# Side-chain swaps in a nanobody against a Roseburia rhodanese-like protein

An arginine in a loop of the target, a rhodanese-like domain-containing protein from Roseburia, met both CDR1 and CDR3 of the starting nanobody. Arginine can offer a binder two things: hydrogen bonds from its charged tip, and a surface to pack against.

Target sequence: MAFFTIHPREMEQIILNKHALVLDVRERESYREGHFRGAYCCPYEEIDGWMRHFNRNRTLLVYCEYGSTSLLAARQLSKCGYEVYTVVGGMQAIRRYNGYD

Starting nanobody: EVQLVESGGGLVQPGGSLRLSCAASGRIVILYGMAWYRQAPGKGRELVAGISGNGGTNYADSVKGRFTISRDNAKNTLYLQMNSLRPEDTAVYYCAAQGLFVFPGSDSGAAAYDYWGQGTLVTVSS

Backbone model:
Amino acid sequence: MAFFTIHPREMEQIILNKHALVLDVRERESYREGHFRGAYCCPYEEIDGWMRHFNRNRTLLVYCEYGSTSLLAARQLSKCGYEVYTVVGGMQAIRRYNGYD
Amino acid sequence: EVQLVESGGGLVQPGGSLRLSCAASGRIVILYGMAWYRQAPGKGRELVAGISGNGGTNYADSVKGRFTISRDNAKNTLYLQMNSLRPEDTAVYYCAAQGLFVFPGSDSGAAAYDYWGQGTLVTVSS
Repeated sequence: MAFFTIHPREMEQIILNKHALVLDVRERESYREGHFRGAYCCPYEEIDGWMRHFNRNRTLLVYCEYGSTSLLAARQLSKCGYEVYTVVGGMQAIRRYNGYD
Repeated sequence: EVQLVESGGGLVQPGGSLRLSCAASGRIVILYGMAWYRQAPGKGRELVAGISGNGGTNYADSVKGRFTISRDNAKNTLYLQMNSLRPEDTAVYYCAAQGLFVFPGSDSGAAAYDYWGQGTLVTVSS
């Protein structure tokens, strides 16, 4: 199964139309300091422990801090059978697009 | 930046109805909750009604059955339909909206709302 890269502007429609689960794959510390509303804390370093937790027919929307780690997560999750979207530029791009500097 | 502008307030007789509107500009996304709060003279600001991102609603006991919160996502507008108005409903009514991110301490009560309007006055008297 393939994964898709999206811009922050697409997040709302993916979440609403595909009923996506939003996964924050940053470290727990970063999640606690501030995270996208509704995101689950799913650190990439623990991916083997959580990646099979979800129903395989669920759409996953993943983000990290800058976009590179969530690409790695998206590749692994897509091979596990999920439909996966990853956000270009990560949390930094999400904040910038939405006026949070 | 999000801006919220309330309208629809005014003077109404007991038993009457008003419909409040809250026009949002900026990046209000339909995923997140919005609410109406009110503040009567000499009192603190209190929750009137809330609507969550998935459309779930909640109401203060004092307004249940009389007030209805709704949201028109196409118009980016929140509404409060107020029926069977009473003098004790007299207050300034504020629109509030959640932001996109969760920070420490921002998950309950009025603290869950990042953006607030300037308010619209509702006066219920004969």

The structures, and the effect of every swap, were inferred from a prediction model rather than measured. Numbering is sequential along each chain and follows no antibody scheme.

That arginine was R37. The binder's CDR3 ran along target residues E33 to R37, pairing backbone to backbone with H35 and R37, while CDR1 also reached the target's helical residues E12, I15, L16, Y97 and N98. Each variant was made from the incumbent, meaning the best design so far, and all swaps were in the binder.

## 1. Y32F

Y32 in CDR1 rested against the target's F36 and R37. Our model suggested that Y32F enhanced recognition of the target, and it became the incumbent.

Phenylalanine kept both contacts, and the binder's R27 gained a salt bridge to target E12. The ring apparently did the packing without needing a hydroxyl.

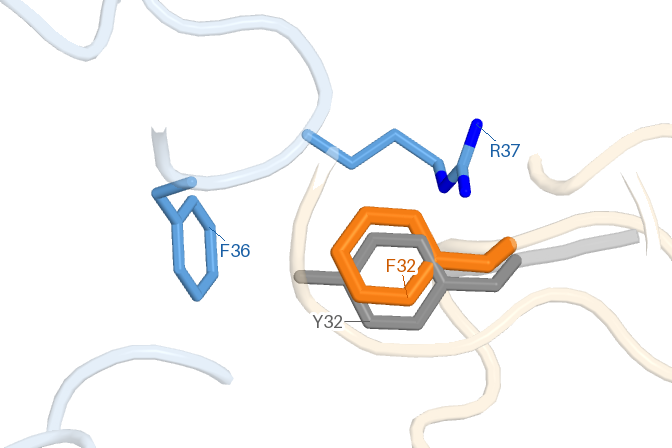
Y32F beside target F36 and R37, with the old side chain gray, the new one orange and target residues blue. The close-ups each come from a single predicted structure, whose polar contacts are dashed; the discussion ignores those that don't recur across predictions.

## 2. F32D

The newly installed F32, lying on target F36 and R37, was swapped for aspartate. The prediction was that F32D may render the binder far less potent than the incumbent.

The model could no longer place the binder with confidence. A short, charged side chain probably cannot replace the ring's packing, even with an arginine nearby.

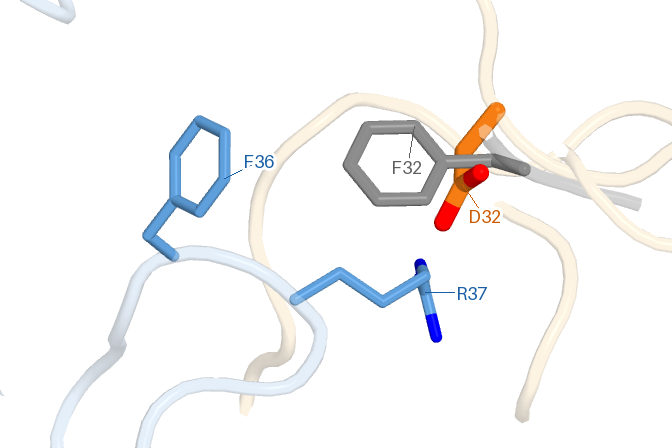
F32D beside target F36 and R37.

## 3. L100Y

The binder's L100, in CDR3, paired its backbone with target R37 and touched target N98 and Y100. For L100Y, we expected weaker binding than the incumbent's.

The tyrosine retained those contacts and reached target F36, while binder F103 picked up target Y100. However, binder I30 lost a backbone hydrogen bond to target E12, so the bulkier ring may have shifted CDR1.

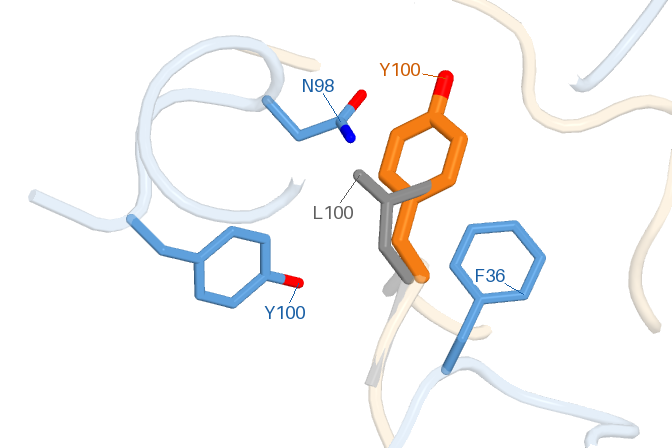
L100Y among target F36, N98 and Y100.

## 4. L100S/F101L

This variant changed L100 together with its neighbour F101, whose ring sat among target H35, F36, M91, I94, R95 and Y100. The call for L100S/F101L: predicted binding was sharply down.

No reliable pose emerged. Shrinking two adjacent hydrophobic side chains plausibly removed too much packing, though neither swap can be blamed alone.

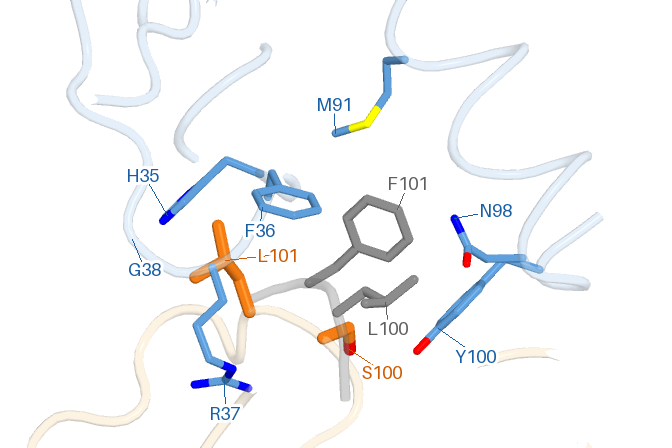
L100S/F101L laid onto the earlier design's pose, with target residues including H35, F36, R37, M91 and Y100.

## 5. L31I

L31 in CDR1 leaned on the target's helical residues E12, I15 and L16. As a variant of the incumbent, L31I was predicted to be a weaker binder.

Isoleucine held I15 and L16 but lost E12, and a new hydrogen bond from binder R27 to target Y97 did not compensate. Branching closer to the backbone probably suited this surface less well.

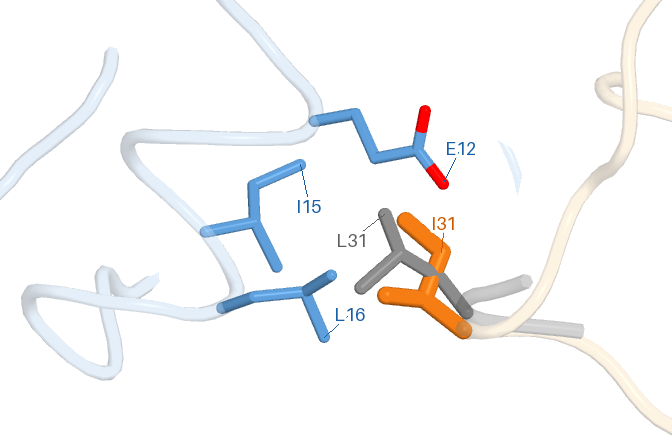
L31I against target E12, I15 and L16.

## 6. V29S/L100V

V29 in CDR1 touched target E12, while L100 lay against target N98 and Y100. In the model, grafting V29S/L100V onto the incumbent improved its grip, and both swaps were carried forward.

S29 hydrogen-bonded to E12, and V100 added packing on target F36 while keeping the backbone pairing with R37. Binder R27 traded its E12 salt bridge for a hydrogen bond to target Y97, and binder F103 reached target Y100. A hydroxyl suits a carboxylate, and valine suits an extended backbone, so either swap or both could have helped.

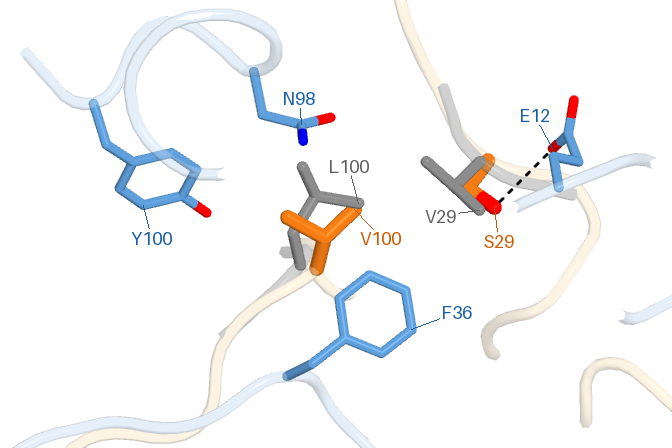
V29S/L100V with target E12, F36, N98 and Y100.

## 7. A112W

A112 in CDR3 only grazed target R37. Our model suggested that A112W hindered recognition, so the incumbent stayed.

Tryptophan hardly engaged R37 either, although binder D114 gained a salt bridge to it. The contacts did not explain the decline.

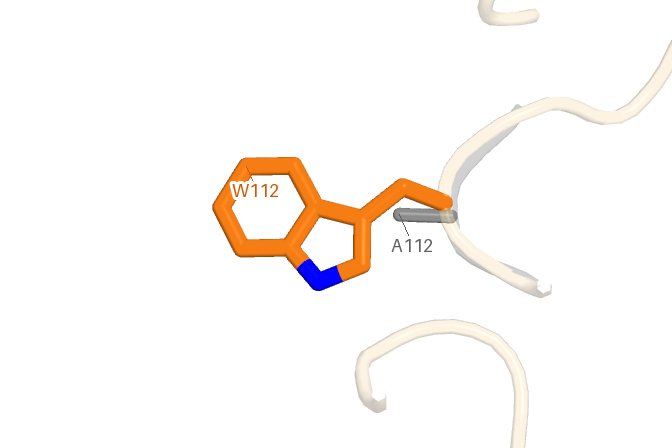
A112W, with no target residue close enough to be drawn.

## 8. A112S

The same alanine, at the fringe of target R37, was next swapped for serine. By the model's estimate, A112S may render the binder more potent, and this variant became the incumbent.

S112 hydrogen-bonded to R37 through its backbone. Since the hydroxyl was not the partner, the small polar residue may have helped by settling the loop's shape.

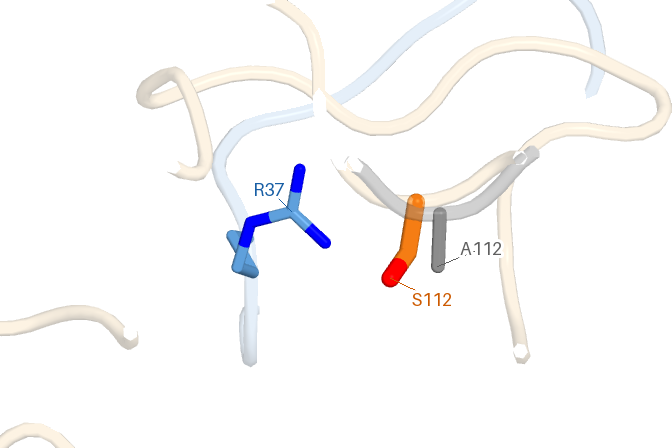
A112S beside target R37.

## 9. P104W

P104 in CDR3 sat against target E33. For the P104W variant, we expected binding to be weaker than the incumbent's.

A backbone-to-backbone hydrogen bond with E33 replaced the packing, and binder F103 came away from target G34. Proline's rigidity may have been holding this stretch in place.

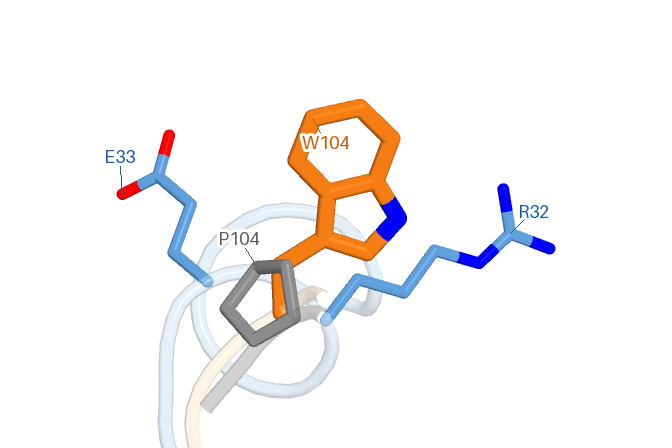
P104W near target R32 and E33.

## 10. P104Y

Tyrosine was then tried in place of the same proline on target E33. The computed call for P104Y: binding was down.

It made the same backbone bond as tryptophan, this time without costing F103 its contact. The lost proline or the added aromatic bulk was therefore the likelier shared cause.

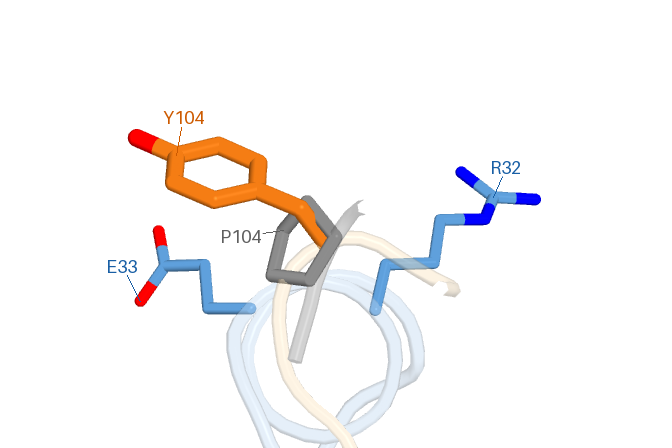
P104Y near target R32 and E33.

## 11. F32Y/F103G

Binder F32 covered target F36 and R37, and F103 in CDR3 touched target G34 and Y100. As a variant of the incumbent, F32Y/F103G was modelled as a much weaker binder.

Y32 kept its packing and added a hydrogen bond to R37's backbone, but G103 merely brushed target R32, E33 and G34. Binder D114 exchanged its hydrogen bond to target Y100 for a salt bridge with R37. Glycine probably cost packing and loosened the loop, but it was never tried alone.

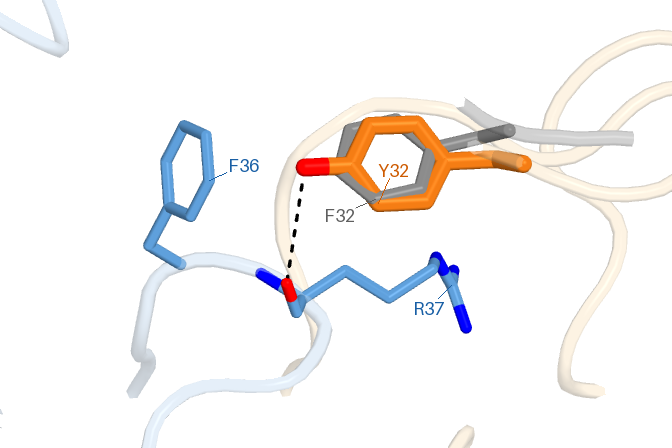
The F32Y swap beside target F36 and R37.

## 12. S29N/F32Y

In CDR1, S29 hydrogen-bonded to target E12 and F32 lay on target F36 and R37. Grafting S29N/F32Y onto the incumbent greatly loosened its predicted grip.

N29 touched E12 without the hydrogen bond, binder I30 lost its packing there, and Y32 again bonded to R37's backbone. A poorer fit around E12 may have added to the cost of tyrosine seen in variant 1, though the shares cannot be separated.

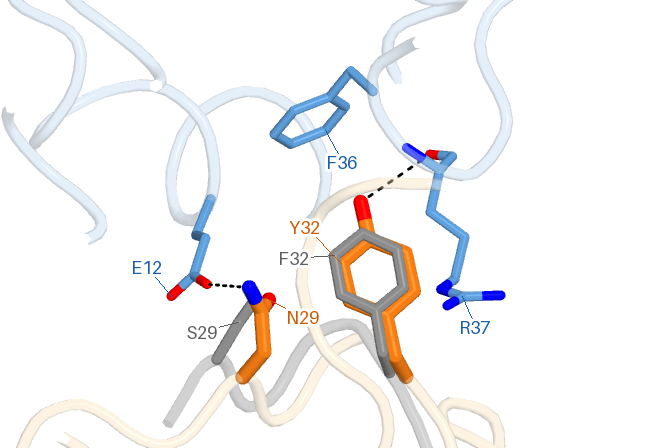
S29N/F32Y with target E12, F36 and R37.

## 13. G99K

G99 in CDR3 used its backbone to hydrogen-bond with target R37. Our model suggested that G99K severely hindered recognition.

Lysine preserved that bond and pressed against target Y100, which lost its hydrogen bond with binder D114. Crowding, a positive charge near R37, or a backbone shape that needs glycine could each be responsible.

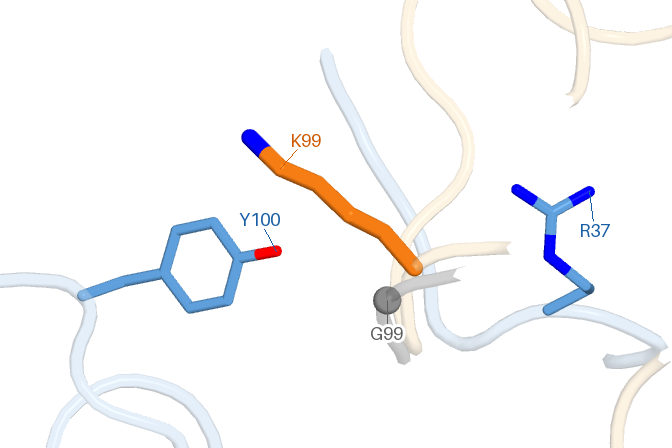
G99K with target R37 and Y100.

## 14. F32K

Lysine replaced the F32 ring that rested on target F36 and R37. The prediction was that F32K may leave the binder far less potent than the incumbent.

The model found no dependable binding arrangement. With both charges now faring badly here, loss of the ring seemed a better explanation than repulsion from R37 alone.

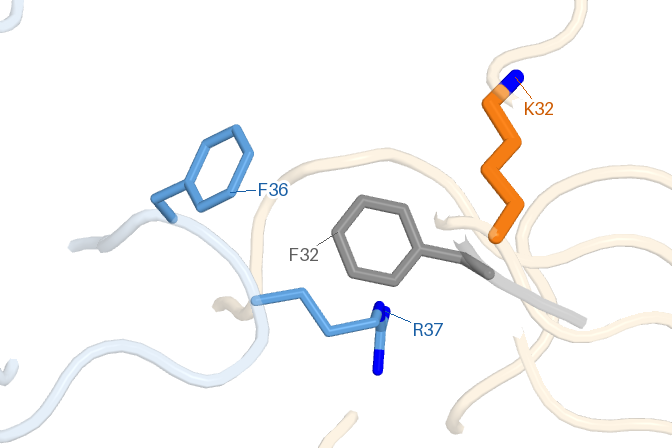
F32K beside target F36 and R37.

## 15. F32N

Asparagine, polar but uncharged, took the same position over target F36 and R37. For F32N, we expected much weaker binding than the incumbent's.

N32 lost F36 and scarcely reached R37. Avoiding a charge was not enough, which again pointed to a need for a broad packing surface.

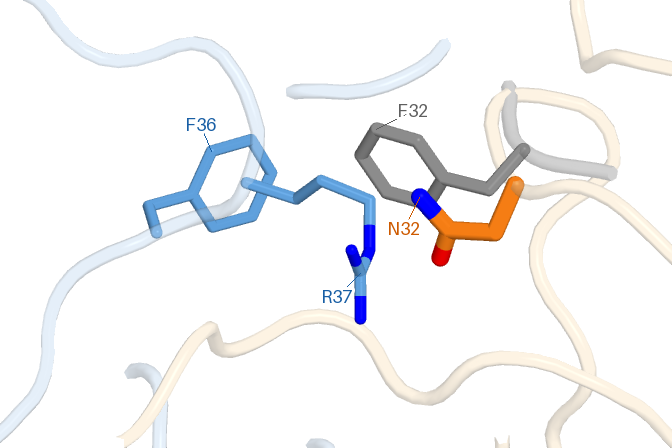
F32N beside target F36 and R37.

## 16. F101W

Binder F101 nestled between the target's loop residues H35, F36 and Y100 and its helical M91, I94 and R95. The call for F101W: predicted binding was about flat, and the incumbent kept its place.

Tryptophan gained target G34, lost I94, and moved its backbone hydrogen bond from target R37 to Y100. Binder F103 lost G34, and binder R27 lost its hydrogen bond to target Y97. The pocket seemed to accept a larger aromatic, with gains and losses roughly cancelling.

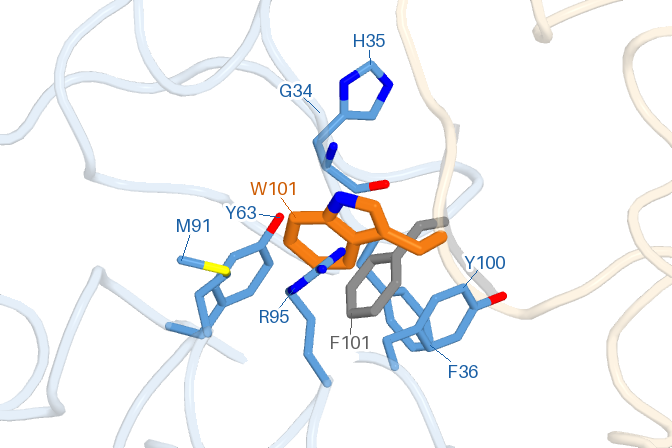
F101W among target residues including G34, H35, F36, M91, R95 and Y100.

## 17. V100Q

The binder's V100 contacted target F36, N98 and Y100 and paired its backbone with R37. As a variant of the incumbent, V100Q was predicted to be a far weaker binder.

Its pose was too uncertain to read contacts from. A flexible, polar amide was probably a poor match for the two aromatic neighbours.

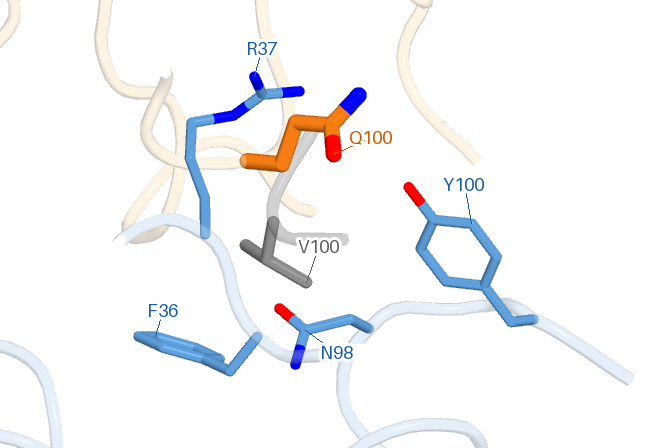
V100Q laid onto the earlier design's pose, with target F36, R37, N98 and Y100.

## 18. R27D

R27 in CDR1 both lay against target Y97 and hydrogen-bonded to it. Grafting R27D onto the incumbent loosened its modelled grip by a wide margin.

Aspartate made no lasting contact with the target. Binder I30 also lost its packing on target E12, and binder D114 its bond to target Y100. The side chain was probably too short for Y97, and its charge may have been unwelcome near E12.

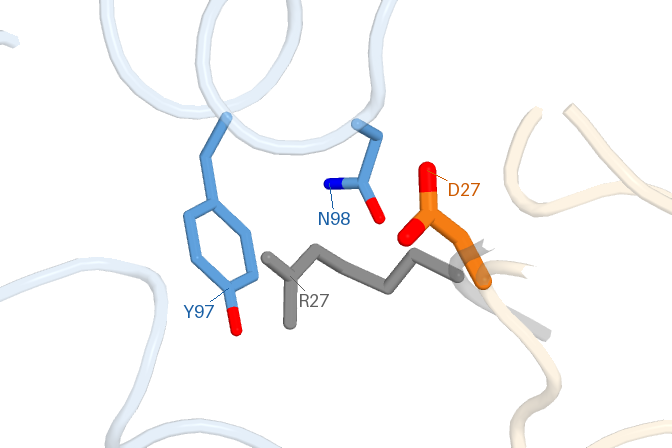
R27D near target Y97 and N98.

## The best design and what this target wants

The best design was variant 8, which carried V29S/Y32F/L100V/A112S. Its interface was confidently modelled, and its predicted binding was far better than the start's.

Final sequence: EVQLVESGGGLVQPGGSLRLSCAASGRISILFGMAWYRQAPGKGRELVAGISGNGGTNYADSVKGRFTISRDNAKNTLYLQMNSLRPEDTAVYYCAAQGVFVFPGSDSGAASYDYWGQGTLVTVSS

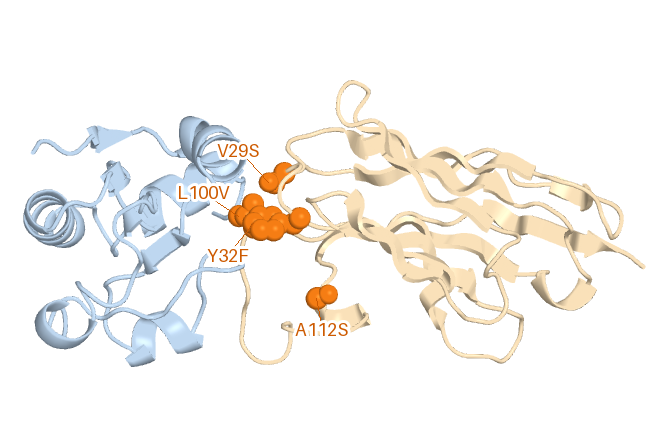
The final complex, with the target pale blue, the binder pale orange and the side chains that differ from the start as orange spheres.

The predictions favor a binder that surrounds the target's H35, F36 and R37 with backbone hydrogen bonds and well-fitted nonpolar side chains. In CDR3, that means glycine at 99, a compact hydrophobic residue such as valine at 100, and phenylalanine or tryptophan at 101. They also favor proline at 104, serine at 112 and probably the ring at 103. Binder V102 paired with target H35 but was never varied.

In CDR1, they favor phenylalanine at 32, leucine at 31 against the target helix, and arginine at 27 reaching target Y97. Serine at 29 appears to suit target E12, although that position only ever changed alongside another.

The predictions argue against charged or small polar residues at binder position 32, polar residues or tyrosine at 100, lysine at 99, aspartate at 27, and large aromatics at 104 or 112. Extra contacts alone were a poor guide, since several variants gained a hydrogen bond or salt bridge and were still predicted to bind more weakly.